The target was subunit 6 of mitochondrial cytochrome c oxidase from Neurospora crassa: SEHHEETFEEFTARYEKEFDAVQDVFELQRNLNNAFAYDLVPSPSVLAAALKAARRVNDFPTAVRVFEGIKAKVENKGQYEQYLAELKPLREELGITLKEDLYPEEAN

The starting binder was a nanobody: EVQLVESGGRLVRTGGSLRLSCAASGRTFSDQLNGWFRQAPGKEREVVAAIFGIDDNTWHADFVKGRFTISRDNAKNTVYLQMNSLKPEDTAVYYCAALPEDDTSAELPDYWGQGTQVTVSS

Computed backbone of the complex, before any changes:
Amino acid sequence: SEHHEETFEEFTARYEKEFDAVQDVFELQRNLNNAFAYDLVPSPSVLAAALKAARRVNDFPTAVRVFEGIKAKVENKGQYEQYLAELKPLREELGITLKEDLYPEEAN
Amino acid sequence: EVQLVESGGRLVRTGGSLRLSCAASGRTFSDQLNGWFRQAPGKEREVVAAIFGIDDNTWHADFVKGRFTISRDNAKNTVYLQMNSLKPEDTAVYYCAALPEDDTSAELPDYWGQGTQVTVSS
Repeated sequence: SEHHEETFEEFTARYEKEFDAVQDVFELQRNLNNAFAYDLVPSPSVLAAALKAARRVNDFPTAVRVFEGIKAKVENKGQYEQYLAELKPLREELGITLKEDLYPEEAN
Repeated sequence: EVQLVESGGRLVRTGGSLRLSCAASGRTFSDQLNGWFRQAPGKEREVVAAIFGIDDNTWHADFVKGRFTISRDNAKNTVYLQMNSLKPEDTAVYYCAALPEDDTSAELPDYWGQGTQVTVSS
């Protein structure tokens, strides 16, 4: 049939392309809302594209919220830490300070 | 459902100032992305400014930086656009828009007002 379930790889490629095309803060937020509406955790490559888009449109508070979104979607703290580790070079390049780094006692 | 009503558009002289208001009903602005767009005759609608959530983060298009300022009064459920140093090229219908907050569903439509006319004379 013409209708097929989008694979995780197809989802990933589609949203990488969507975030690469973002030119304003409405497009950024719309793509984030749509991507995070799925019952899955976006891959680190999609998140990297979203963070680069946030820098491109000068919307760093949204970049911080991306990490809050991942934290809420993963099954446990270990999975979240794996995402943090994979995205660490980009986070440092972009100067993103996580909420838990600003308020470590609230993160407990 | 959200209804957005713009007001404050009028004729002003070049160099003048004007404040637009956008009152919302049905939802609060406190946790939503809100913005102003404009459309001049024969041109595509373009984003002018945006304001996010509860943290006062704002975004302004390069063509209005230093001249326009978006703000929000959550108690009045109202978003404003302060327009200074107006130029004839700012003449347009200005629209208020809201992007719905979505934490559980796929794409939702944007909400738009009917627009308010701003005319800047030479």

The site was largely helical, with nonpolar Val25 and Phe26 beside polar Gln29, Arg30, Asn33 and Asn34, and a second stretch from Val57 to Arg65. Numbering is sequential along each chain and follows no antibody scheme. All structures and outcomes were computed, and none was confirmed by experiment. Mutations were always made in the binder, on the best design so far, termed the parent sequence. The starting nanobody could not be placed reliably on the target.

Phe52Met in CDR2, with Asp102Ser and Ala106Gly in CDR3, produced looser predicted binding than the starting sequence, which was retained. Neither design had a dependable pose, so contacts could not explain the difference.

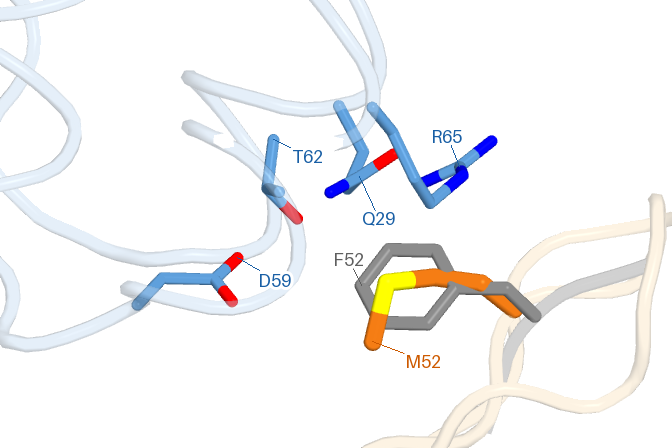
Phe52Met near target Gln29, Asp59, Thr62 and Arg65, with the old binder superposed on the new pose (old side chain gray, new orange, target residues blue). The close-ups each come from a single predicted structure, whose polar contacts are dashed; some don't hold up in repeat predictions, and the text doesn't count them.

Under the variant combining Asn57Phe in CDR2 with Leu99Gln and Pro100Gln in CDR3, the modelled interaction was favoured, and this became the parent sequence. A defined pose emerged. Phe57 lay against target Arg65, plausibly because aromatic rings pair well with guanidinium groups, while Gln99 rested on target Arg30 and hydrogen-bonded to Asn33 and Asn34. Gln100 made no lasting contact, although removing proline may have freed the loop.

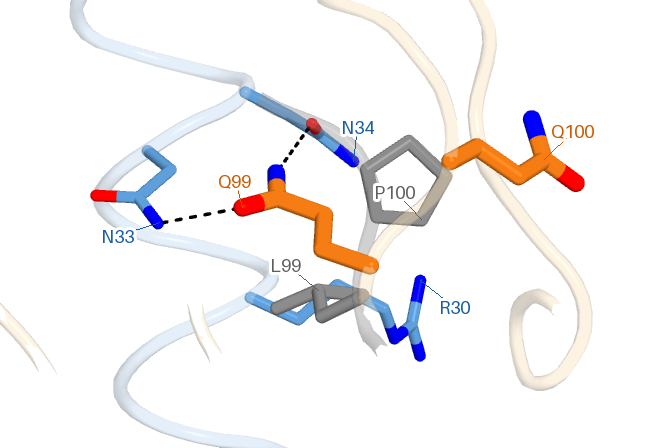
Leu99Gln and Pro100Gln near target Arg30, Asn33 and Asn34, with the old binder superposed.

For Leu33Ala in CDR1, with Glu101Trp and Thr104Ser in CDR3, the computed outcome was strongly negative. Leu33 had packed against target Phe26, Gln29 and Arg30, whereas the other two residues had no steady partners. Alanine was probably too short to fill that space, which could explain why the pose became uncertain.

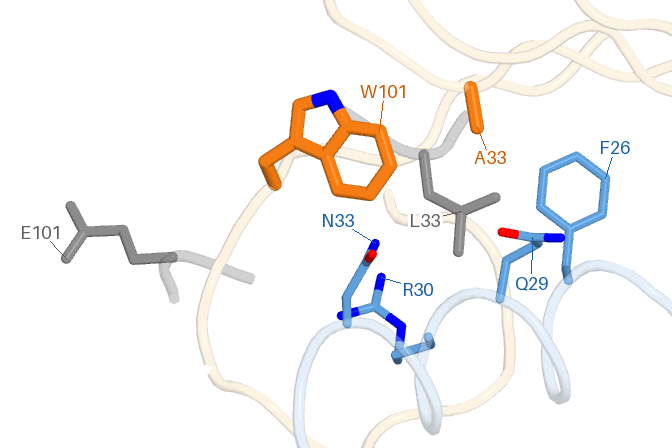
Leu33Ala and Glu101Trp beside target Phe26, Gln29, Arg30 and Asn33.

After Trp59Met, Gln99Tyr and Ala106Gln, predicted affinity was much lower, and no reliable pose remained. Trp59 in CDR2 had covered target Val25, and Gln99 had bonded to target Asn33 and Asn34, while Ala106 had no regular contact. Losing either the broad indole or the amide could have been responsible.

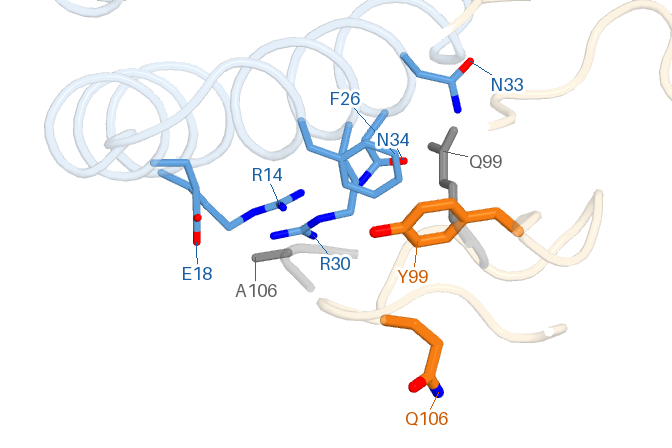
Gln99Tyr and Ala106Gln with target residues including Phe26, Arg30, Asn33 and Asn34.

Leu33Met, Thr104Ala and Ser105Arg produced far looser predicted binding than the parent sequence and left the placement unresolved. Only Leu33 had engaged the target steadily. Since methionine is also nonpolar, the branched shape of leucine may have mattered, although the added charge in CDR3 could also have interfered.

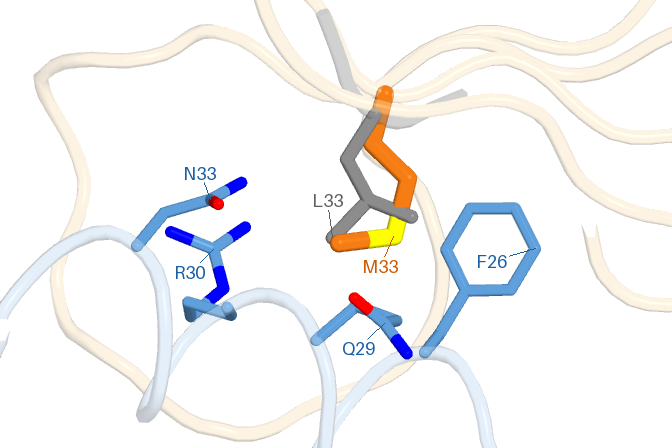
Leu33Met beside target Phe26, Gln29, Arg30 and Asn33.

Under the Phe52Ser, Thr104Phe and Asp110Met variant, the modelled interaction was disfavoured, and the pose shifted. Ser52 lost the contacts of Phe52 with target Val25 and Gln29, Phe104 reached target Leu32, Phe36, Arg65 and Val66, and position 110 in CDR3 moved from target Arg30 to Phe26. Binder Leu33 exchanged target Gln29 and Arg30 for Val25, which binder Trp59 released, while binder Val47 and Ile54 met target Phe26 and Arg65, respectively. The new packing apparently did not repay what was displaced.

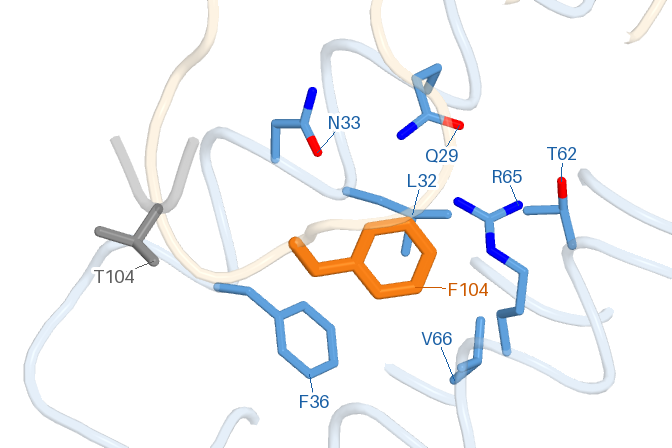
Thr104Phe among target residues including Leu32, Phe36, Arg65 and Val66, with the old binder superposed.

For Leu33Asn, Phe52Thr, Ala97Met and Ala106Gln, the computed outcome was strongly negative, with no credible pose. Two nonpolar residues that had together covered target Val25, Phe26 and Gln29 became polar. Ala97, at the base of CDR3, had also touched target Phe26, where methionine may have been too large.

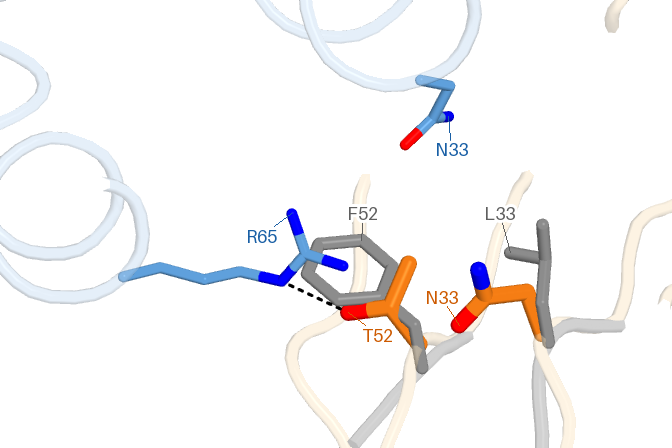
Phe52Thr and Leu33Asn near target Asn33 and Arg65, with the old binder superposed.

After Leu33Tyr, Asn34Phe, Thr104Trp and Asp110Leu, expected affinity was much lower, and the binding mode became unclear. Leu33 had rested on target Phe26 and binder Asn34 had grazed it, so two aromatic rings may have crowded this part of CDR1. Leu110 also removed a negative charge beside target Arg30.

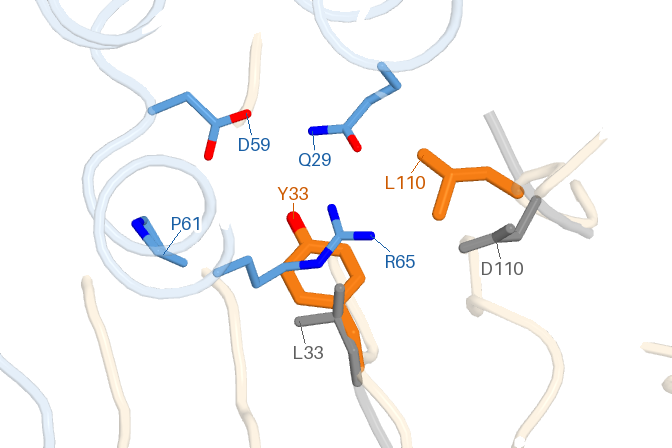
Leu33Tyr and Asp110Leu near target Gln29, Asp59, Pro61 and Arg65, with the old binder superposed.

Phe52Met, Gln99Leu and Thr104Ala produced far looser modelled binding than the parent sequence. The variant gave up both the ring on target Val25 and Gln29 and the amide beside target Asn33 and Asn34. It had no trustworthy pose, and the costs of these losses could not be separated.

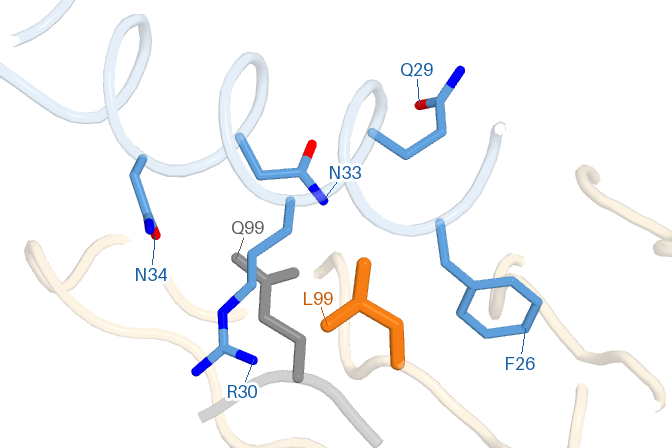
Gln99Leu beside target Phe26, Gln29, Arg30, Asn33 and Asn34.

Under the CDR3 variant Asp103Ile, Glu107Ser and Leu108Gln, the predicted interaction was disfavoured, and the pose became doubtful. Only Glu107 had made a steady contact, against target Asn34. Serine may have been too short to preserve it, and losing two acidic residues may also have altered the loop.

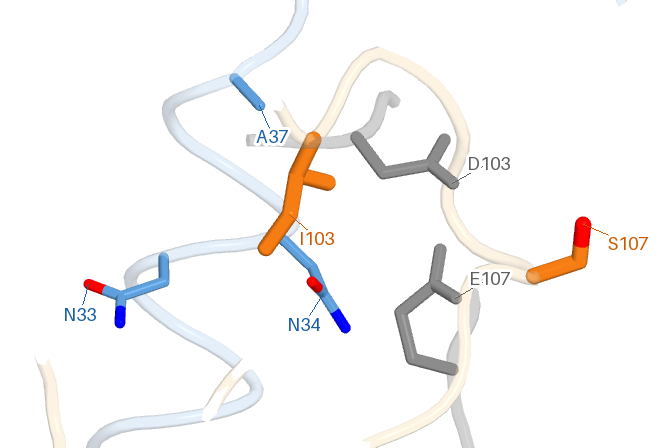
Glu107Ser and Asp103Ile near target Asn33, Asn34 and Ala37, with the old binder superposed.

For Leu33Met, Ala97Ser, Asp103Leu and Thr104Trp, the computed outcome was strongly negative, and the placement was unreliable. Leu33 and Ala97 had both met target Phe26, whose ring might poorly tolerate a reshaped or more polar surrounding. Larger nonpolar residues at the unengaged positions 103 and 104 brought no rescue.

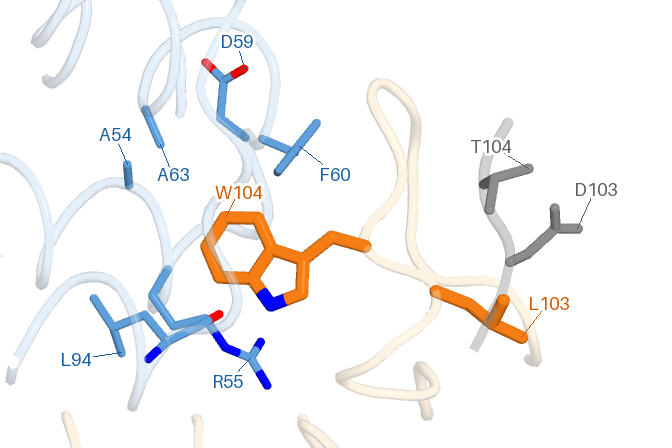
Thr104Trp and Asp103Leu near target residues including Arg55, Phe60 and Leu94, with the old binder superposed.

After Gln32Asn, Phe57Thr and Gln99Leu, predicted affinity was slightly higher, and this variant became the parent sequence. Asn32 in CDR1 gained a hydrogen bond to target Asn33, and Thr57 replaced packing on target Arg65 with a hydrogen bond. Leu99 gave up the hydrogen bonds of glutamine but lay across target Phe26, Gln29 and Arg30, so the amide was dispensable in this setting.

Elsewhere, binder Val47 reached target Phe26, and Trp59 bonded to the backbone of target Val57. Binder Leu33 and Asp110 ceased packing on target Arg30, and Phe52 left target Val25, losses that may have kept the gain small.

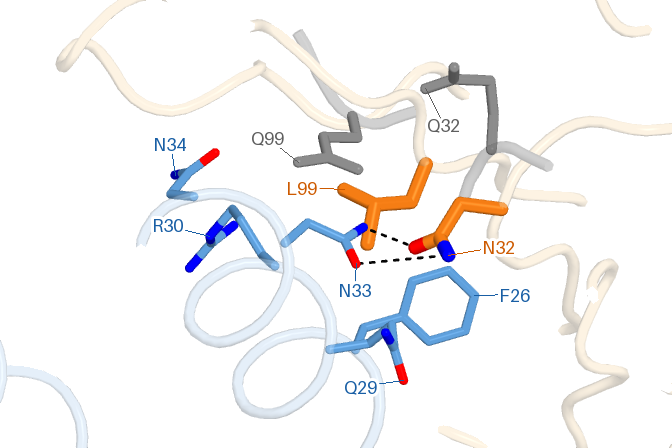
Gln99Leu and Gln32Asn beside target Phe26, Gln29, Arg30, Asn33 and Asn34.

Asn34Met, Phe52Met and Leu108Met produced far looser predicted binding than the new parent sequence, with no settled pose. Binder Asn34 and Leu108 had only brushed the target, whereas Phe52 now lay against target Arg65. Loss of that ring was therefore the likeliest cause.

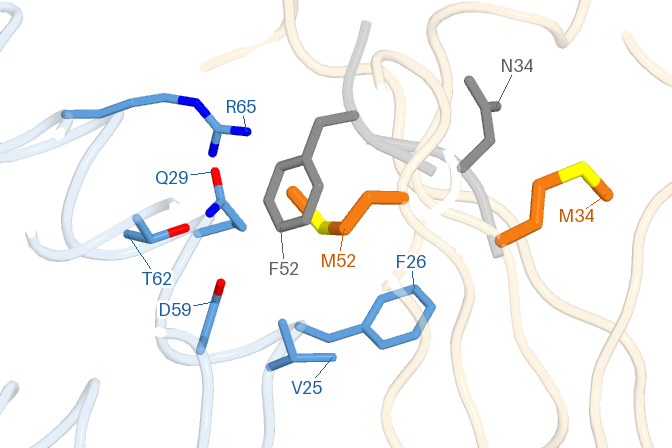
Phe52Met and Asn34Met with target residues including Val25, Phe26 and Arg65.

Under the Phe52Met, Gln100Ala and Asp110Asn variant, the modelled interaction was strongly disfavoured, and the pose was again uncertain. Gln100 had no stable partner, but the other mutations removed the ring on target Arg65 and a salt bridge from Asp110 to target Arg30. Either loss could have contributed.

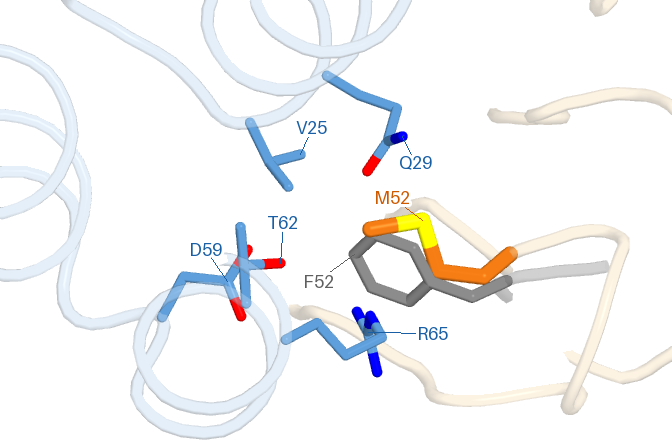
Phe52Met beside target Val25, Gln29, Asp59, Thr62 and Arg65.

For Phe52Ile, Asp103Glu, Thr104Ser and Ser105Arg, the computed outcome was negative, without a dependable pose. Of the three CDR3 residues, only Thr104 had even skimmed the target, at Tyr38. Isoleucine kept position 52 nonpolar but lacked the flat aromatic face that probably suited target Arg65.

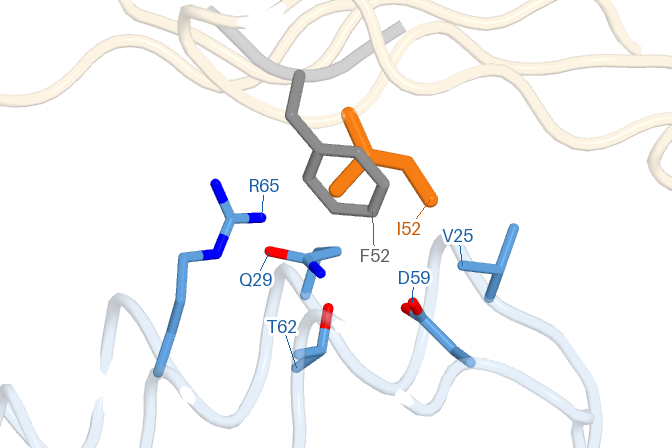
Phe52Ile beside target Val25, Gln29, Asp59, Thr62 and Arg65.

After Asp31Ile, Asn34Met, Leu108Met and Asp110Asn, predicted affinity was higher, and all four mutations were kept. Met108 packed against target Arg30, which leucine had only grazed, and binder Leu33 gained target Val25. Asn110 lost the salt bridge and, like Met34, lightly touched target Phe26, while position 31 in CDR1 still had no steady partner. No single mutation could be credited. Three had, however, appeared in poorer variants alongside Phe52Met, which further implicated the loss of Phe52 in those results.

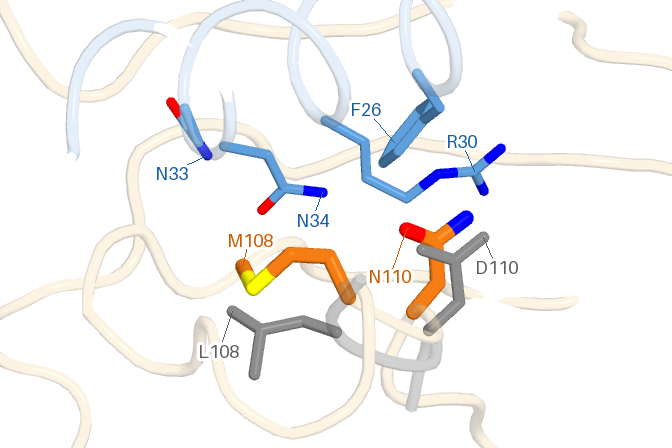
Leu108Met and Asp110Asn beside target Phe26, Arg30, Asn33 and Asn34.

This variant was the best overall, with far better predicted binding than the start and an interface modelled with moderate confidence: EVQLVESGGRLVRTGGSLRLSCAASGRTFSINLMGWFRQAPGKEREVVAAIFGIDDTTWHADFVKGRFTISRDNAKNTVYLQMNSLKPEDTAVYYCAALQEDDTSAEMPNYWGQGTQVTVSS

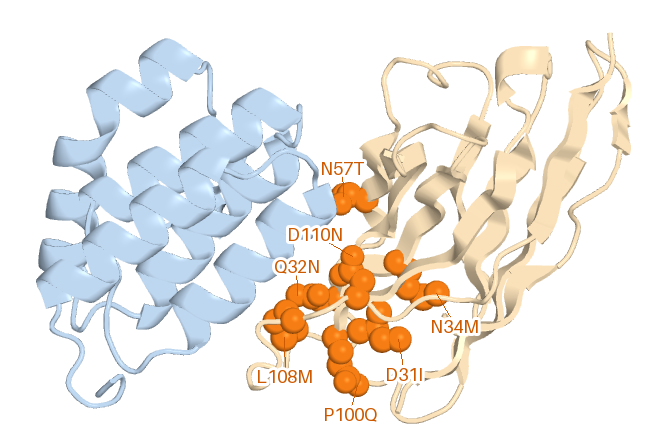
The final complex, with the target pale blue, the binder pale orange and side chains that differ from the start as orange spheres.

Overall, the predictions favoured a nonpolar enclosure for target Phe26, formed by binder Leu33, Leu99, the small Ala97 and framework Phe37 and Val47. Target Arg65 was best served by aromatic Phe52, aliphatic Ile54 and a salt bridge from Asp55. Binder Trp59 supplied a large ring against target Val25 and Asp59, with hydrogen bonds to the backbone of target Val57 and Asn58. At the polar edge, binder Asn32 and Glu101 met target Asn33, and the long Met108 lay against target Arg30. The predictions argued against replacing binder Leu33 or Phe52, even conservatively, and against adding bulk at position 104: every such variant fared worse, although each also carried other mutations.